Design review of a nanobody against a Rap1a immunity protein domain-containing protein

The target is a Rap1a immunity protein domain-containing protein from Gammaproteobacteria.

Target sequence: MRVCLLGFLMFALPLQAQETPQVLGYGVRSCEHYNDVFEGWENGQAEQIAEYLHYRDWLTGLVTGLSLATATDVLKGVEVKGAMRRIQVYCDEHPTDDFFTATMDLIRILSGLK

Starting nanobody, numbered sequentially along the chain: EVQLVESGGGLVQPGGSLRLSCAASGFTIIPYVMGWFRQAPGQEREFVALITPGGDFTDYEDSAKGRFTISRDNAKNTVYLQMNSLKPEDTGVYFCAAIRYDVITGETTVYWGQGTQVTVSS

Predicted structure:
């Protein structure tokens, strides 16, 4: 009498995921946390000064990299201090976003300017 | 054991100059953001100036811009505030601070000095 019924186990082959670039460093920190740090910085609170400067350093590093890669000033002449304030305004409206998302929104808005 | 000691305060006429010094002992200032803060009678301690560990960035409160200069000498473990064109509104106790944020633990360390009096009076 024939035949073992071979059950084919259907392996669901994973879709080949394209490697998505990861956001690193302070860019992954929440807008809500950034807003708290910015408020302390703006009010001159010593406890927030050093952490604010970490956000600033991350921003300037990203902007430098993007500007070199695109051969353009992605901040369109906006000073870093002004960019930090514009990001705070975005984060006020989007507290669960991260600092990277807020930064890219600013750069997107500025890229629409002539 | 950890100490910040301010010096160089005093009484000066409007338009005068003072140079404040802040000498650290018991730790090195190298990894610290260094700052100066001012407290007028009956007011909260307010930010005046900061300088980053590398010395590559400084910032000032609005009224100090163009008149005050913060600097650091890591070899002497000392930070300075040169104050020019002094005004009566600059009167207060000036405190040195060493500030560090640990990115791994999320903790902030702040060391304060005891302050040096600056009085600008006609």
């Amino acid at each position: 009498m024939r035949v073992c019924l071979l059950g084919f186990l259907m392996f669901a082959l994973p879709l080949q995921a394209q490697e998505t670039p990861q956001v690193l460093g302070y860019g992954v920190r929440s807008c809500e946390h950034y807003n708290d740090v910015f408020e302390g910085w703006e009010n001159g609170q010593a406890e927030q000064i050093a952490e604010y400067l970490h956000y600033r350093d991350w921003l300037t590093g990203l902007v430098t990299g993007l500007s070199l890669a695109t051969a353009t000033d992605v901040l369109k002449g906006v000073e870093v201090k002004g960019a930090m304030r514009r990001i705070q305004v975005y984060c006020d409206e989007h507290p669960t976003d991260d600092f990277f998302t807020a930064t890219m929104d600013l750069i997107r808005i500025l890229s629409g300017l002539k | 054991e950890v100490q910040l000691v301010e010096s160089g305060g005093g009484l000066v006429q409007p338009g005068g100059s003072l140079r404040l010094s802040c000498a650290a002992s018991g730790f090195t200032i190298i990894p610290y953001v260094m700052g100066w803060f001012r407290q007028a009678p009956g007011q909260e301690r307010e930010f005046v100036a900061l300088i980053t560990p590398g010395g590559d960035f400084t910032d000032y409160e609005d009224s100090a811009k163009g008149r005050f200069t913060i600097s650091r000498d890591n070899a002497k473990n000392t930070v300075y505030l040169q104050m020019n064109s002094l005004k009566p509104e600059d009167t207060g106790v000036y405190f040195c601070a060493a500030i560090r944020y640990d990115v791994i633990t999320g903790e902030t360390t702040v060391y304060w000095g005891q302050g040096t009096q600056v009085t600008v009076s006609s």

All structures and binding changes described here are computational predictions, not experimental observations.

The first candidate is T52H+I99T+Y101Q. In the starting nanobody, T52 in CDR2 grazes target L53, and I99 in CDR3 rests on target A46 and I49. Y101, also in CDR3, hydrogen-bonds to target R29 and E51 and lies against A50, E51 and H54. The bottom line is much poorer predicted binding, so the starting design remains the incumbent. No reliable bound arrangement emerges. Losing hydrophobic and aromatic bulk from CDR3 is a plausible cause, but the replacements cannot be separated.

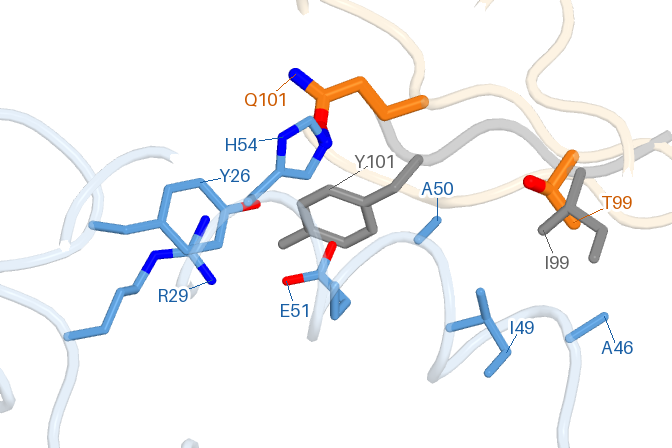
Y101Q and I99T near target R29, A46, I49, E51 and H54, with old side chains in gray, new ones in orange and target residues in blue. Here and below, any dashes link polar atoms that lie close in one sampled model; only those that persist from model to model count as bonds in the text.

F57Q+D59L changes CDR2, where F57 leans on target L53 and R56, and D59 touches target W41 and forms a salt bridge with K81. Judged against the incumbent, this candidate's predicted hold is far looser, and it is dropped. It cannot be placed on the target with confidence. Giving up an aromatic contact and a charge pair together probably leaves CDR2 with little grip.

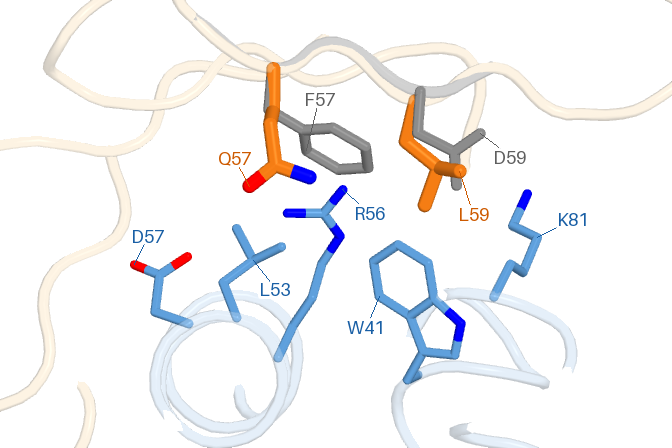
F57Q and D59L, laid onto the earlier design's pose, beside target W41, L53, R56 and K81.

I30S+Y101H replaces a CDR1 residue with no lasting target contact, along with the tyrosine that reaches target R29, A50, E51 and H54. The predicted consequence is that binding improves, and this candidate becomes the incumbent. H101 still lies against target A50, E51 and H54, but now hydrogen-bonds to target Y26 and makes a backbone hydrogen bond with H54. Binder V33 loses target A50, binder D59 loses target W41, and binder T108 loses its hydrogen bond to the backbone of target E47. The smaller ring may sit more comfortably on the target helix, though I30S could also contribute.

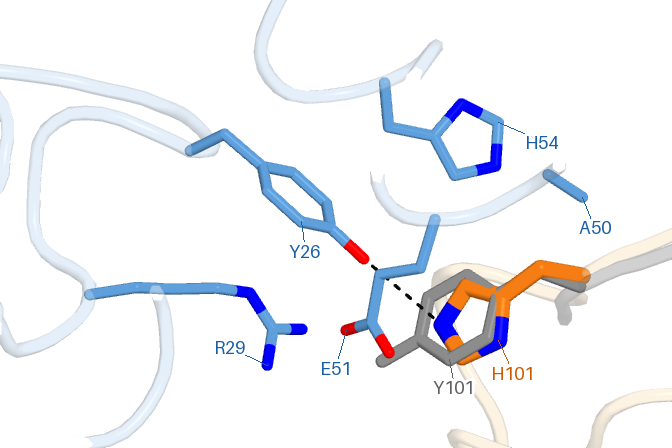
Y101H among target Y26, R29, A50, E51 and H54.

V33I+H101Y enlarges a CDR1 valine resting on target L53 and replaces the histidine that contacts target Y26, A50, E51 and H54. The pair seems to diminish predicted affinity sharply and is not kept. I33 adds contact with target A50, and Y101 hydrogen-bonds to target Y26 and E51, but binder I99 loses target I49 and binder V103 loses target H54. The larger side chains may crowd the helix and shift CDR3.

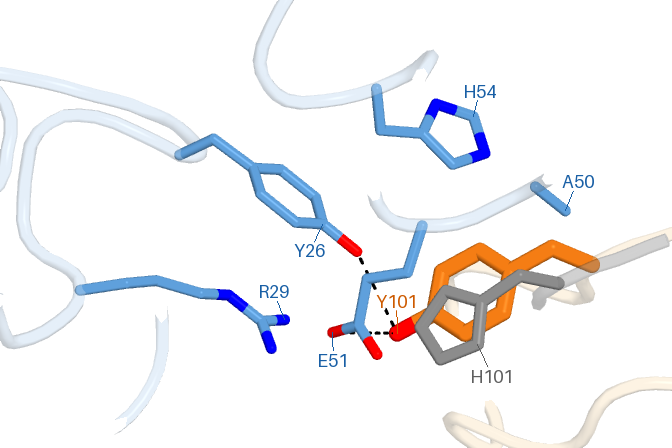
H101Y with target Y26, R29, A50, E51 and H54.

I99N+T108I alters CDR3, where I99 covers target A46 and I49 and T108 touches target E47. The net result is much poorer modelled binding, and the incumbent stays. There is no dependable pose to inspect. A polar amide would be a poor partner for alanine and isoleucine, although the replacement at binder position 108 may share the blame.

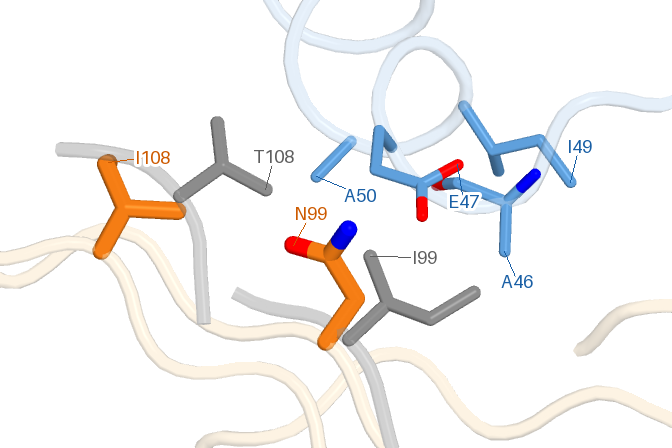
I99N and T108I, laid onto the earlier design's pose, near target A46, E47, I49 and A50.

T52S+H101Y+V103G involves a threonine brushing target L53, the histidine bonded to target Y26 and H54, and a CDR3 valine resting on that same H54. Compared with the incumbent, the candidate has a looser predicted hold and is set aside. S52 makes no lasting contact, Y101 hydrogen-bonds to target R29 and E51, and G103 only skims R29. Glycine removes packing and may make the loop more flexible, but the tyrosine could equally explain the loss.

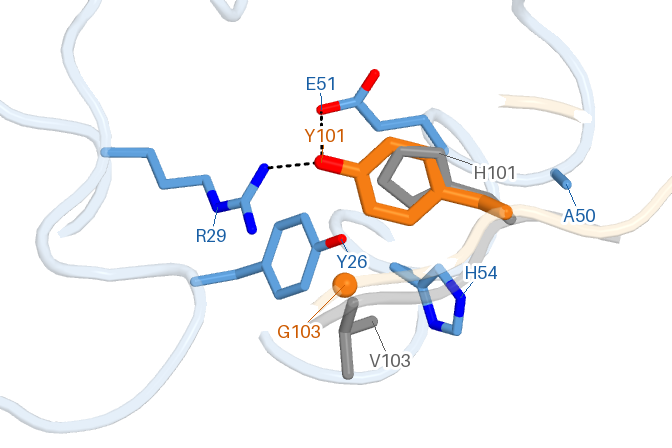
H101Y and V103G beside target Y26, R29, E51 and H54.

T28S+H101Y combines a replacement at a CDR1 position without steady target contact with the same exchange of the histidine beside target Y26 and H54. Here binding is predicted to worsen, so the incumbent stands. Y101 lies against target Y26, A50, E51 and H54 and hydrogen-bonds to R29 and E51. Since S28 also stays out of the interface, the result suggests a preference for histidine at binder position 101, which the tyrosine's ample contacts do not readily explain.

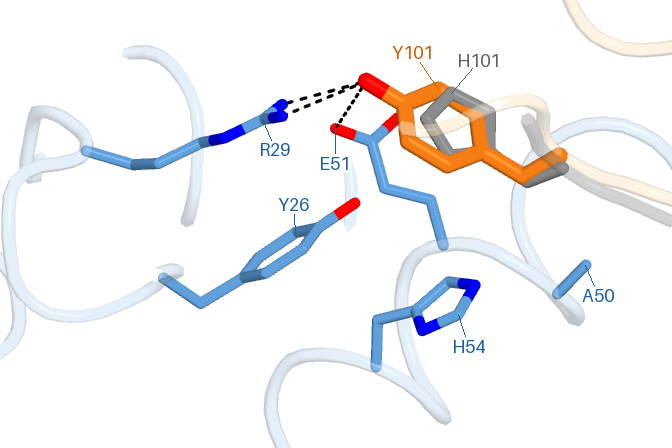
H101Y facing target Y26, R29, A50, E51 and H54.

F57Q+H101W replaces the phenylalanine on target L53 and R56 and the histidine on target A50, E51 and H54. The combination appears to diminish computed affinity greatly and is discarded. No convincing complex forms in the model. Tryptophan may be too large for the site, but F57Q was also part of an earlier heavy loss, so either could be responsible.

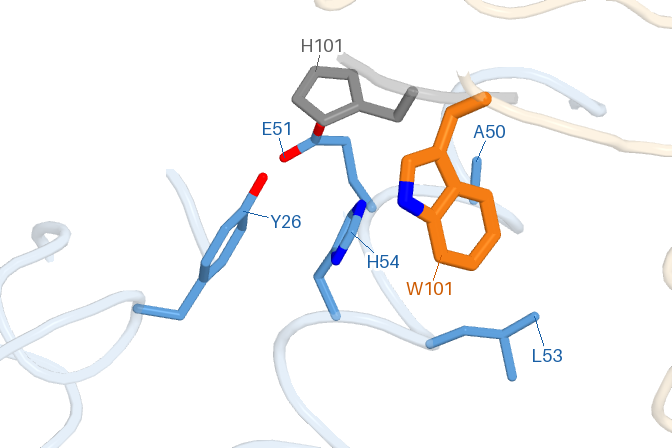
H101W near target Y26, A50, E51, L53 and H54.

T52Q+D59E+H101L changes the threonine grazing target L53, the aspartate paired with target K81 and the histidine bonded to target Y26 and H54. The bottom line is far poorer predicted binding, leaving the incumbent in place. Q52 hydrogen-bonds to target D57, E59 keeps the salt bridge and touches target W41, and binder D62 also pairs with target K81. L101, however, retains only target H54. The added contacts may fail to make up for losing a polar ring at binder position 101.

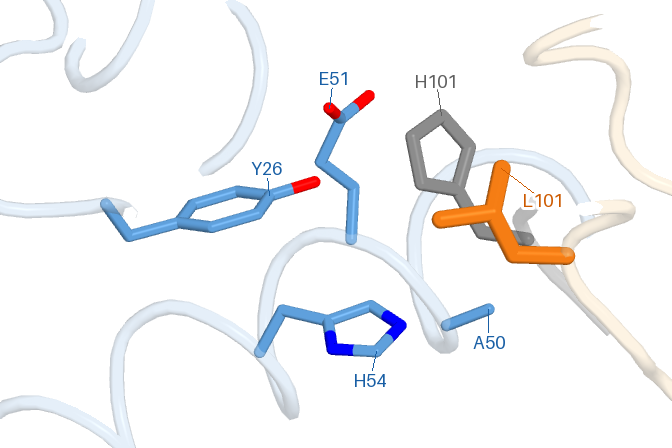
H101L alongside target Y26, A50, E51 and H54.

T28S+G54A+V103D alters residues in CDR1 and CDR2 that have no steady target contact, plus the valine on target H54. Judged against the incumbent, its modelled hold is firmer, and all three replacements are carried forward. S28 and A54 remain out of contact. D103 hydrogen-bonds to target Y26 and H54, rests against Y26 and forms a salt bridge with R29. Binder H101 gives up target A50 and its hydrogen bonds with Y26 and H54. A carboxylate plausibly suits this cluster of hydrogen-bond donors better than valine does, although V103D is not tested alone.

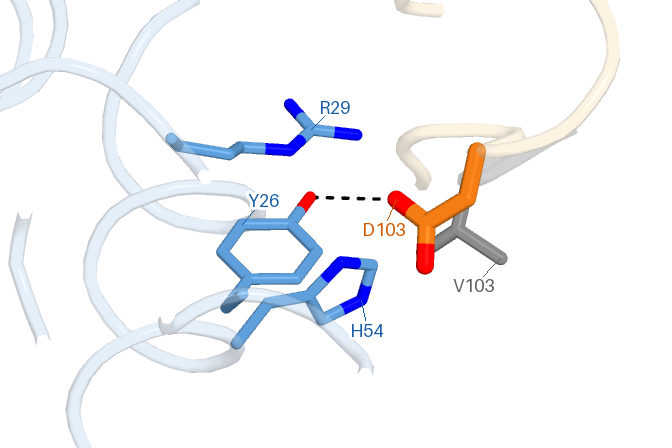
V103D with target Y26, R29 and H54.

V33I+H101Y is now applied to this incumbent, in which V33 touches target L53, and H101 lies against target E51 and H54 with a hydrogen bond to E51. The pair seems to reduce predicted affinity steeply and is dropped. I33 spreads across target I49, A50 and L53. Y101 hydrogen-bonds to target R29, while binder D103 loses both that salt bridge partner and target Y26. The tyrosine may compete with the aspartate, and the isoleucine may add crowding.

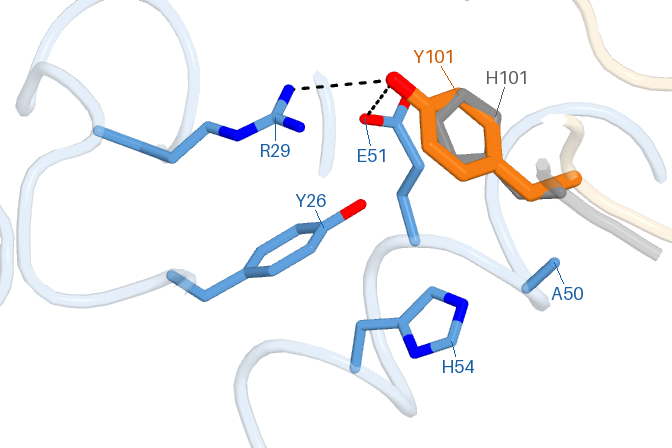
H101Y amid target Y26, R29, A50, E51 and H54.

F57E+T108M replaces the CDR2 ring on target L53 and R56 and the CDR3 threonine on target E47. The upshot is much poorer computed binding, and neither replacement is kept. The bound arrangement is too uncertain to read. Glutamate could in principle pair with target R56, but the site may need a flat hydrophobic surface more than a countercharge. The methionine's share is unknown.

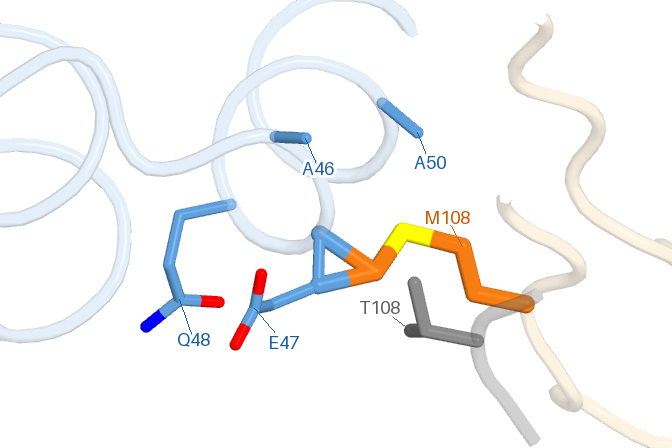
T108M beside target A46, E47, Q48 and A50.

L50Q+D103E changes a CDR2 leucine that currently touches target I49 and the aspartate engaging target Y26, R29 and H54. Relative to the incumbent, the expected hold is far looser, and the candidate is set aside. Again no trustworthy pose results. Glutamine may bring a polar group into a hydrophobic patch, while glutamate keeps the charge but may overreach the aspartate's partners.

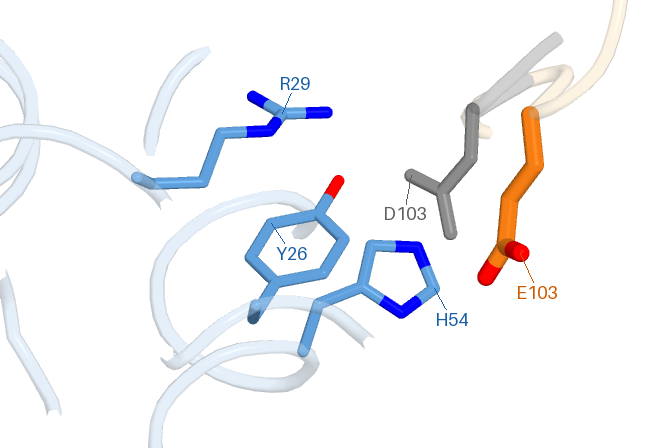
D103E near target Y26, R29 and H54.

L50V+I99L reshapes the leucine on target I49 and the isoleucine on target A46 and I49. For this pair, the prediction is that binding improves, making it the new incumbent. V50 touches target W41, and L99 keeps target A46 and I49. Binder V33 and H101 regain target A50, though H101 loses its hydrogen bond to target E51. Binder D103 trades its salt bridge with target R29 for a backbone hydrogen bond. Changing shape while staying hydrophobic may let the helix settle more snugly, but neither replacement can be credited alone.

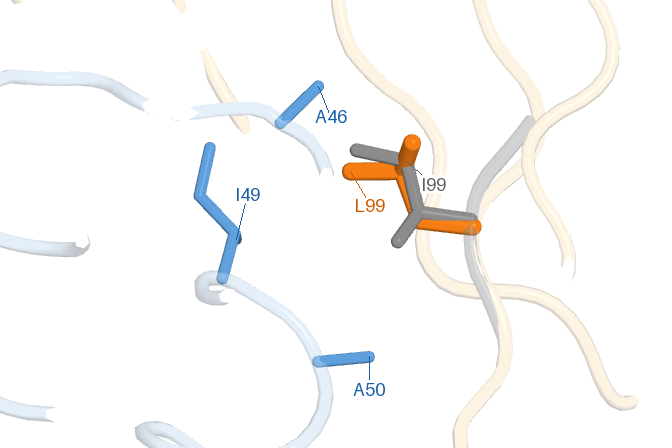
I99L against target A46, I49 and A50.

V50L+H101Y+D103G replaces the valine on target W41, the histidine on target A50, E51 and H54, and the aspartate bonded to target Y26, R29 and H54. Together they seem to diminish modelled affinity, and the incumbent is retained. L50 touches target W41 and L53, and Y101 hydrogen-bonds to target R29 and E51, with a backbone bond to H54. G103 keeps only the backbone bond with target R29. The tyrosine's bonds apparently do not compensate for the missing carboxylate, though all three replacements may matter.

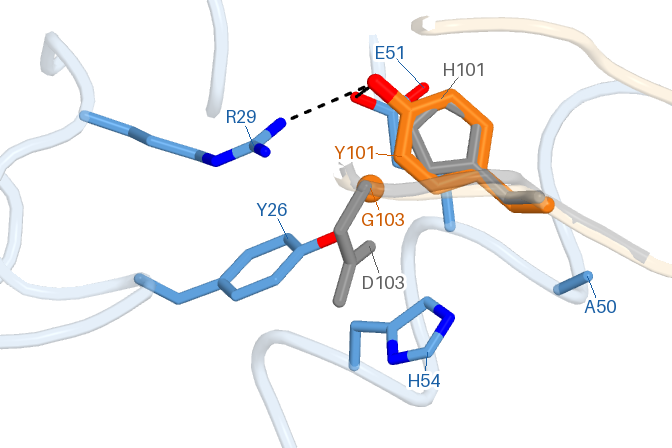
H101Y and D103G among target Y26, R29, E51 and H54.

S30I+V33I+H101Y changes a CDR1 serine without lasting target contact, the valine on target A50 and L53, and the histidine on target A50, E51 and H54. The bottom line is much poorer predicted binding, and the incumbent stays. I33 has the same partners as the valine, and Y101 adds target Y26 and R29. Binder V50 loses target W41, and binder D103 loses its hydrogen bonds with target R29 and H54. H101Y accompanies a large loss whenever V33I is present and a more moderate one otherwise, which suggests little spare room at binder position 33.

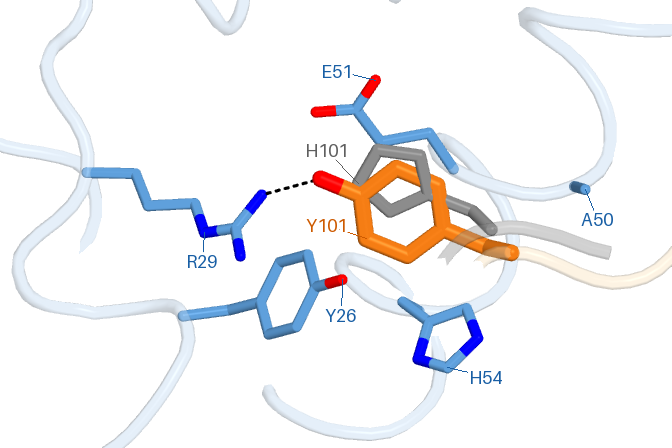
H101Y next to target Y26, R29, A50, E51 and H54.

The best design overall carries T28S+I30S+L50V+G54A+I99L+Y101H+V103D. It is predicted to bind far better than the starting nanobody, and its interface is modelled with confidence.

Final sequence: EVQLVESGGGLVQPGGSLRLSCAASGFSISPYVMGWFRQAPGQEREFVAVITPAGDFTDYEDSAKGRFTISRDNAKNTVYLQMNSLKPEDTGVYFCAALRHDDITGETTVYWGQGTQVTVSS

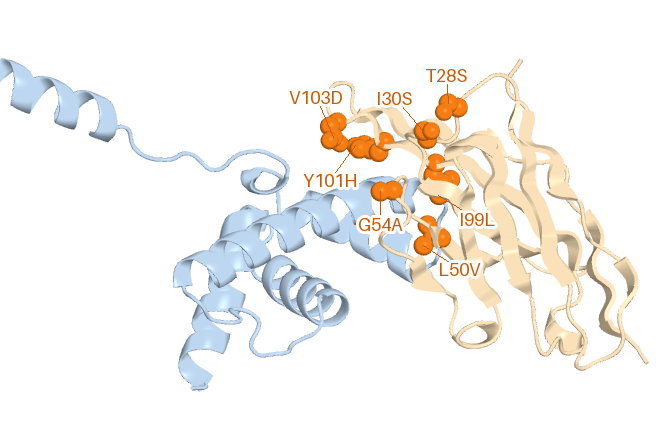
The whole final complex, with the target in pale blue, the binder in pale orange and the side chains that differ from the start as orange spheres.

The predictions favor a binder that covers target A46, I49, A50 and L53, and the nearby W41, with closely fitted hydrophobic side chains. The best combination tried is valine at binder positions 33 and 50, leucine at 99 and phenylalanine at 57, whose ring also meets target R56. Binder F37, F47, T108, V110 and W112 extend the contact over target G44, A46, E47 and I49, although of these only T108 is ever varied. On the polar side, the predictions favor a compact histidine at binder position 101 against target A50, E51 and H54, an aspartate at 103 for target Y26, R29 and H54, and the original aspartate at 59 for target K81. Binder positions 28, 30 and 54 make no steady contact, and their contribution is unresolved.

The predictions disfavor polar replacements at binder positions 50, 57 and 99, extra bulk at 33, glycine or glutamate at 103, and tyrosine, tryptophan, leucine or glutamine at 101. Each of these warnings is inferred from combined replacements. Added contacts often come with poorer predicted binding here, so a new side chain is best judged by whether its neighbors keep their places on the target.